User: How does this starting design, an 81-residue minibinder, sit on its target, glutaredoxin?

Target: MDVMDRIRQQVEENPVVIFMKGTPQFPMCGFSSRAAEALKRCEREFAYVNVLADQEVFQNLPRFADWPTFPQVYIDGELVGGCDITLELFENGELKKMVDEAHTRRAS

Starting binder: QSHSKFPKIDRLLFTLVKLLKEGAIPLPKGENFELFLEYMEKYKKSGDDEDLMEANYYALDVEDDDFEELFERTATKVLRQ

Co-folded model of the target and the binder:
């Protein structure tokens, strides 16, 4: 399967997915660590992709999103942001709302 | 059709280069930073999106805390626009 199709599938199949350096349990970058922690505090399941373990995703996710950095957080198929935007949305309560709504949309 | 396929990456990386030239941080050392700048100059002349993507690839591999912070802050500013 082509890498762009694999990325699209991850983004479309999961209500929430983070593309990050490392994993939520073992983050490899402070920006990735903080974004994953914010998602954990939303108390809903989320998917992750460790870009350090998938060189094709590492090289091609910027093309997919027209966005150059990691982490990248997707909710309901849309790029929400990287570390700073994700944290801001968490602190103002909007991230929790978006995560809950994405899971509700998928409950069928 | 003649338009950039990656206008946000284009704008962000040129903004990053501009901030570096203005002395926002001490310039990183090492080959990855030099290649980032080299591919940005190449992209500026060629208009080839593959040169832009190479520049982005090397920027992601720069191991310098000040640069990584500047990169993330600049990306966030551009995304909000």

Model: All structures and binding outcomes here come from computation, not from measurement. The binder's helix 1 lies against target D66, W67 and P68, while helix 3 reaches target F58, R63, P68 and F70. Helix 4 runs past target F31, W67 and T69 to D84, I85 and E88.

User: What does swapping F to L at position 6 of the binder do?

Model: The candidate ranks about the same. In this loop, L touches target R63 and D66 just as F does, so the aromatic ring seems dispensable. The starting design remains the current lead.

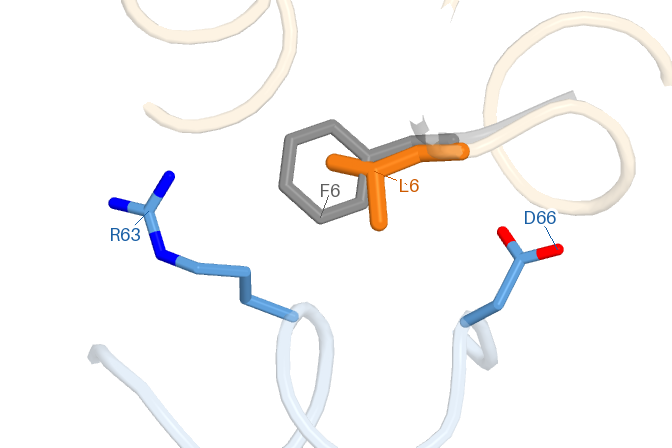
F to L at position 6 beside target R63 and D66, with the old side chain gray, the new one orange and target residues blue. These views use one predicted model apiece and draw its polar contacts as dashes; the text goes by what most predictions agree on, which may be fewer bonds.

User: And R to K at position 80?

Model: Predicted binding is essentially unchanged, and R stays. On helix 4, K gives up contact with target I85 but keeps the salt bridge to target E88, suggesting that either positive side chain serves.

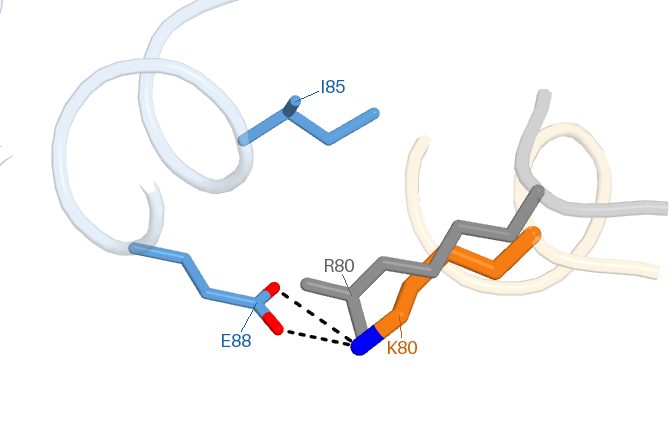
R to K at position 80, near target I85 and E88.

User: What about E to F at position 72?

Model: This swap is predicted to impair binding. On helix 4, E72 touches target F31 and hydrogen-bonds to the backbone of target C83 and D84. F rests against target F31, T69 and F70 but cannot make those bonds, and binder F71 loses contact with target P68. The added nonpolar contact apparently does not compensate.

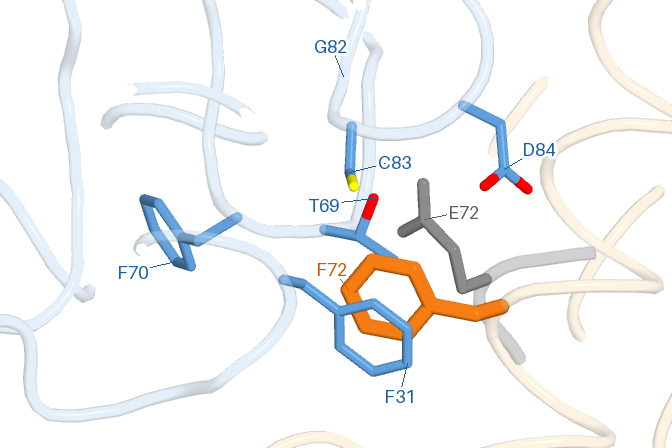
E to F at position 72, among target F31, T69, F70, C83 and D84.

User: How does A to G at position 75 fare?

Model: It ranks far worse. A75, on helix 4, sits against target W67. The candidate cannot be placed reliably on the target, so its contacts are unknown. Losing the methyl group and loosening the helix with a flexible G are both plausible causes.

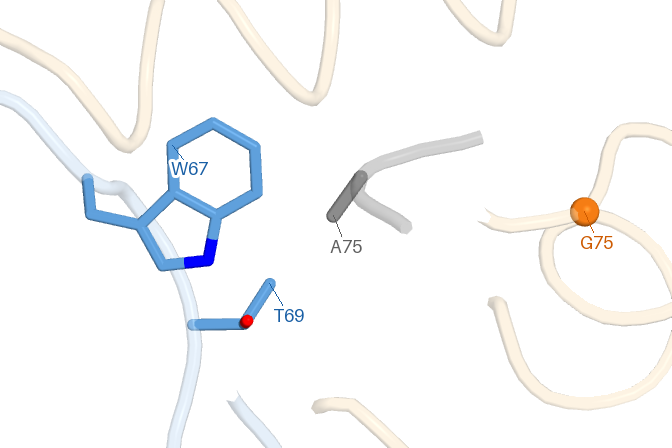
A to G at position 75, overlaid on the earlier design's pose beside target W67 and T69.

User: And I to V at position 9?

Model: The ranking holds level, so I stays. The shorter V on helix 1 no longer reaches target P62, but still meets D66, W67 and P68 and keeps its backbone hydrogen bond to D66.

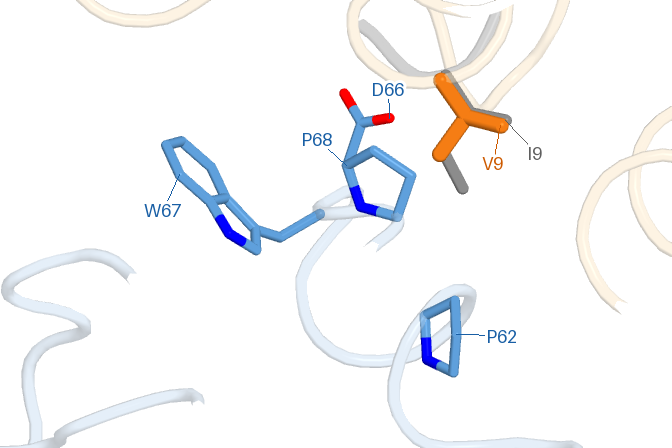
I to V at position 9, with target P62, D66, W67 and P68.

User: What happens with E to Q at position 72?

Model: Predicted affinity increases greatly, and this candidate becomes the current lead. Q still touches target F31, and hydrogen-bonds to the target backbone at F70 instead of C83 and D84. E puts a negative charge near target D84, so the neutral amide probably relieves repulsion while still offering the hydrogen bonding that F lacks.

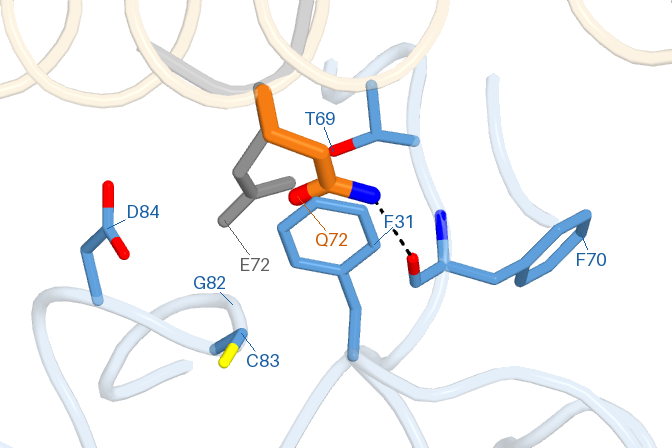
E to Q at position 72, among target F31, T69, F70, C83 and D84.

User: With Q72 in place, what about R to E at position 80?

Model: The modelled interface deteriorates. The contact with target I85 disappears, and the salt bridge to target E88 gives way to neighboring negative charges, which likely repel.

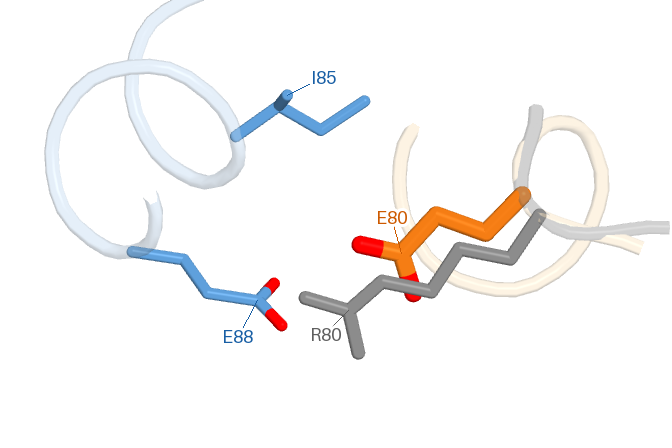
R to E at position 80, near target I85 and E88.

User: And E to I at position 50?

Model: Predicted affinity decreases sharply. E50, on helix 3, forms a salt bridge with target R63, whereas I finds no lasting contact with the target. The lost charge pairing is the likely cost.

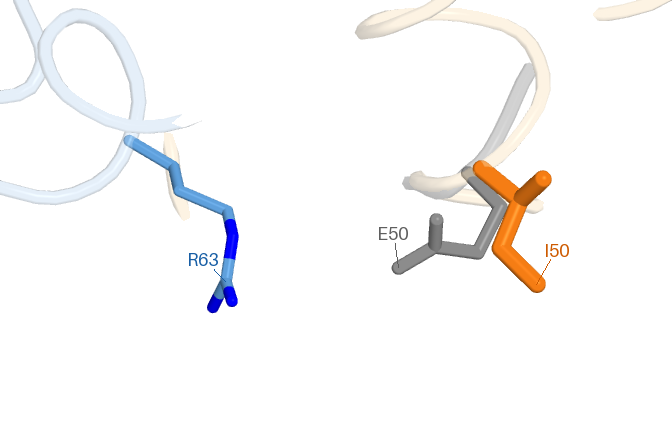
E to I at position 50, beside target R63.

User: What does I to R at position 9 do?

Model: It is predicted to impair binding severely. R adds a salt bridge to target D66 and hydrogen bonds to the target backbone at P62, A65 and W67, though it no longer nestles against W67. These contacts do not readily explain the drop, but confining a long, charged side chain here may be costly.

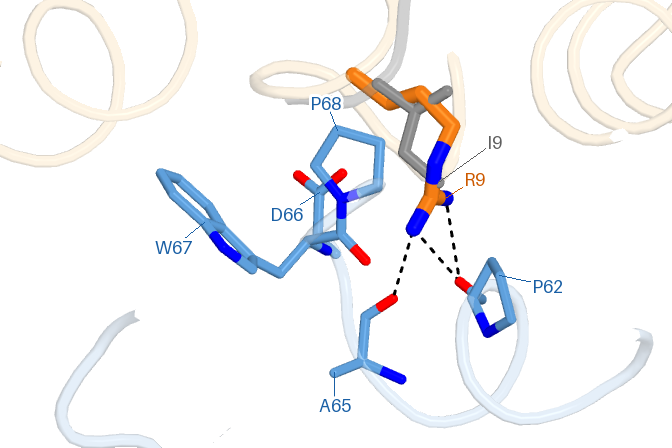
I to R at position 9, with target P62, A65, D66, W67 and P68.

User: How about L to E at position 79?

Model: It ranks alongside the current lead, which keeps L. On helix 4, L touches target W67, and E touches both W67 and I85, so the site appears to tolerate a charge.

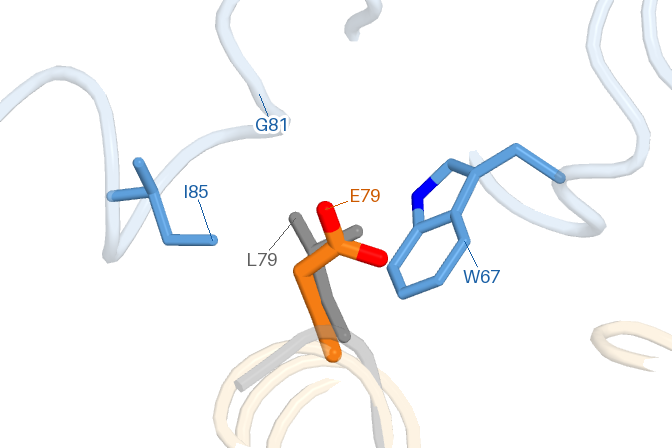
L to E at position 79, near target W67 and I85.

User: And E to Y at position 50?

Model: This candidate ranks worse. Like I, Y loses the salt bridge to target R63 and settles on no other target residue, again pointing to a need for the negative charge.

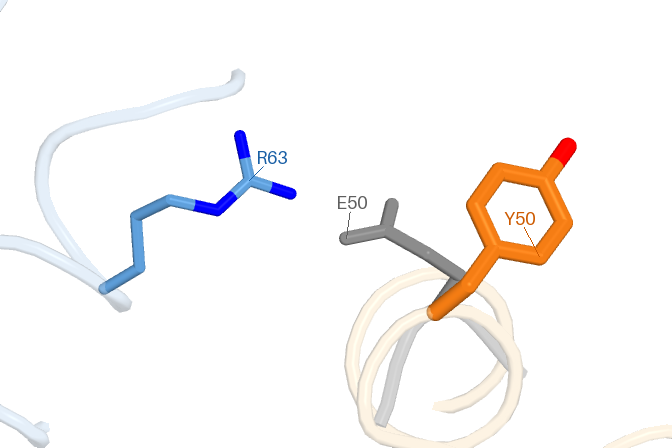
E to Y at position 50, beside target R63.

User: What comes of Q to V at position 72?

Model: The modelled interface deteriorates markedly. V touches target F31 and T69 but loses the hydrogen bond to the backbone of target F70. A new salt bridge from binder E68 to target K21 does not rescue it. As with F, a nonpolar side chain seems ill suited to the target's backbone groups here.

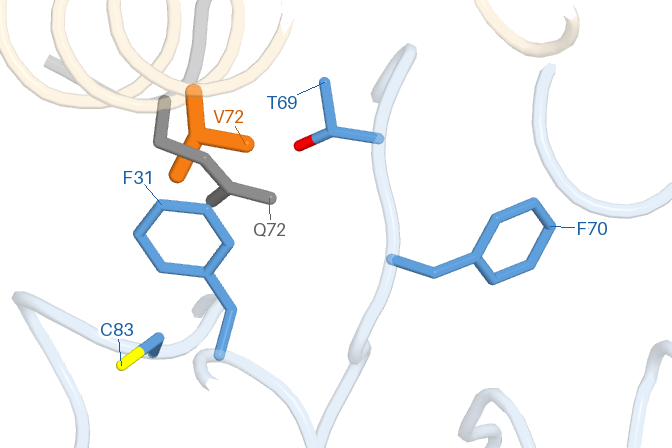
Q to V at position 72, among target F31, T69, F70 and C83.

User: And K to N at position 8?

Model: Predicted affinity holds steady, and K stays. On helix 1, N keeps the contact and backbone hydrogen bond with target D66 and adds a side-chain bond to it. Binder F6 loses touch with D66, perhaps offsetting that gain.

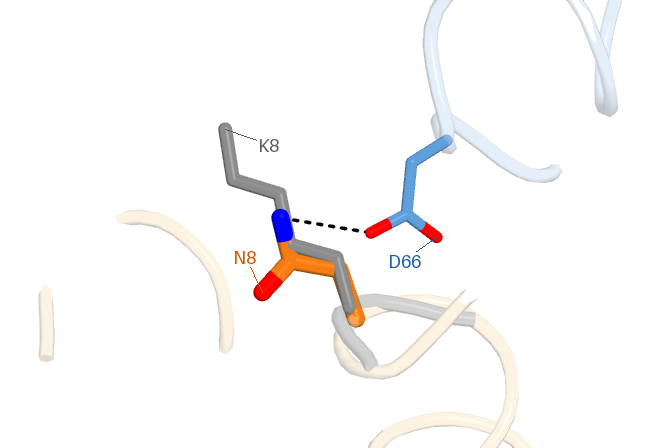
K to N at position 8, beside target D66.

User: What about L to T at position 12?

Model: The swap is predicted to improve binding, so T12 joins Q72 in the current lead. Both L and T touch target P68 from helix 1, but binder A75 now reaches P68 too. The smaller side chain may let the binder settle more closely around that proline.

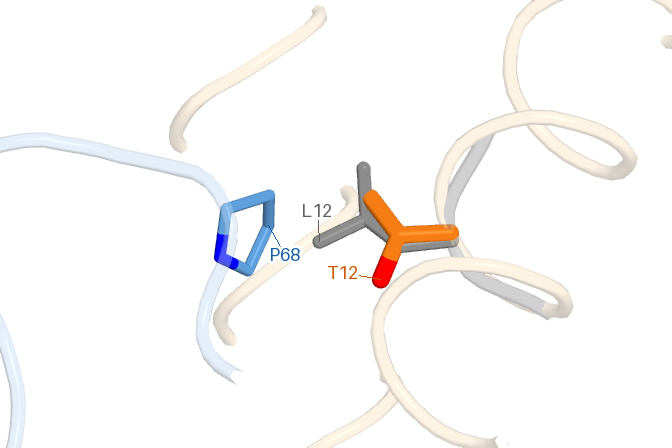
L to T at position 12, beside target P68.

User: How does L to A at position 79 fare?

Model: It ranks better and is carried into the current lead. With T12 present, L touches target W67 and I85. A keeps only W67, and binder A75 loses its own contact with W67. These losses do not explain the gain, though A's small size and preference for helices may help.

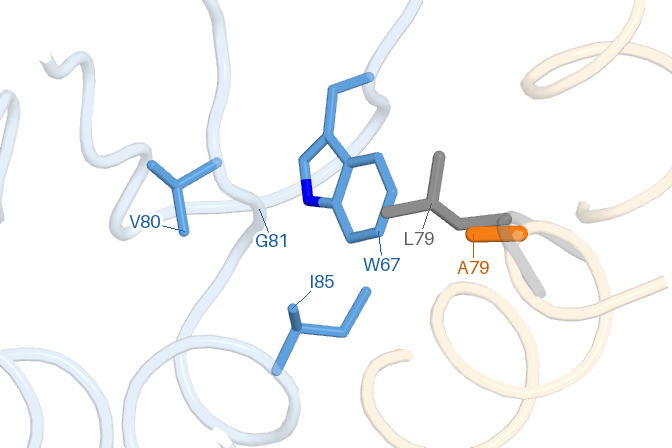
L to A at position 79, near target W67 and I85.

User: And K to R at position 8?

Model: The ranking scarcely moves, so K remains. R keeps the existing contacts with target D66, adds hydrogen bonds to the target backbone at A65 and D66, and leans on target W67. As with N, extra bonds here bring no predicted benefit.

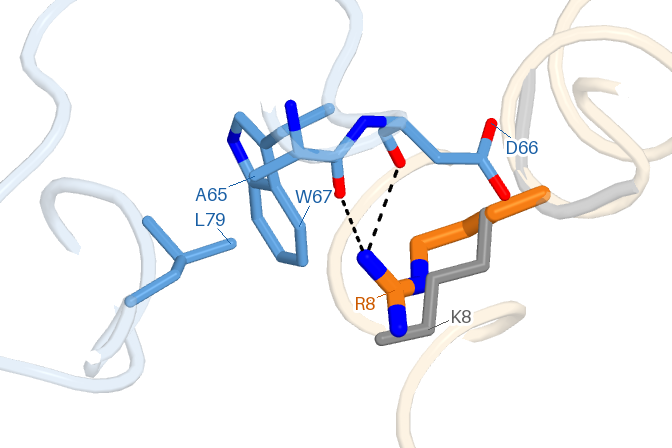
R in place of K at position 8, with target A65, D66 and W67.

User: What about I to T at position 9?

Model: Predicted binding is much the same, and I is retained. T keeps the backbone hydrogen bond to target D66 and the contact with target P68. It trades close packing against target P62, D66 and W67 for a side-chain hydrogen bond to D66, apparently an even exchange.

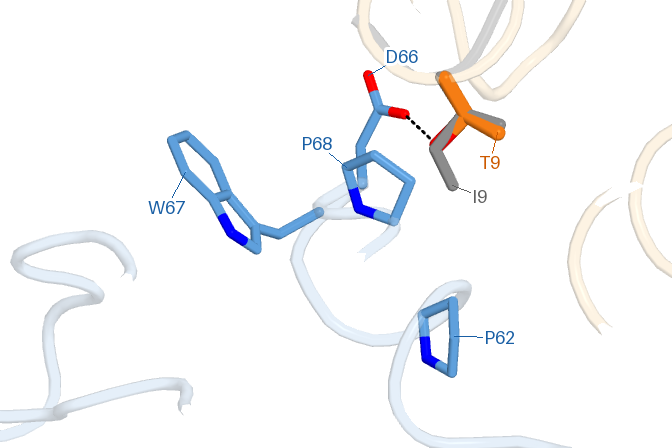
I to T at position 9, with target P62, D66, W67 and P68.

User: Which design ranks best overall?

Model: The one combining E to Q at position 72, L to T at position 12 and L to A at position 79. It ranks far better than the start, and its interface is predicted with confidence.

Final binder: QSHSKFPKIDRTLFTLVKLLKEGAIPLPKGENFELFLEYMEKYKKSGDDEDLMEANYYALDVEDDDFEELFQRTATKVARQ

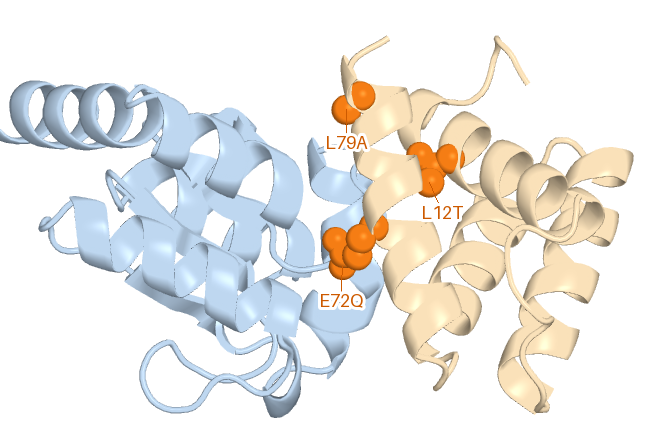
The final complex, with the target pale blue, the binder pale orange and the changed side chains T12, Q72 and A79 as orange spheres.

User: What does this target want from a binder?

Model: The predictions favor a neutral hydrogen-bonding side chain, Q, at binder position 72, a negative charge at 50 facing target R63, and a positive one at 80 facing target E88. Around target W67 and P68 they favor compact residues: T at 12, A at 75 and 79, and I, V or T at 9. Positions 6 and 8 tolerate the swaps tried. Binder M53, N56, Y57, L60, E68, F71 and T76 also line the interface, but their preferences are untested.

The predictions argue against E or the nonpolar F and V at 72, I or Y at 50, E at 80, G at 75 and R at 9, even where such a swap adds contacts.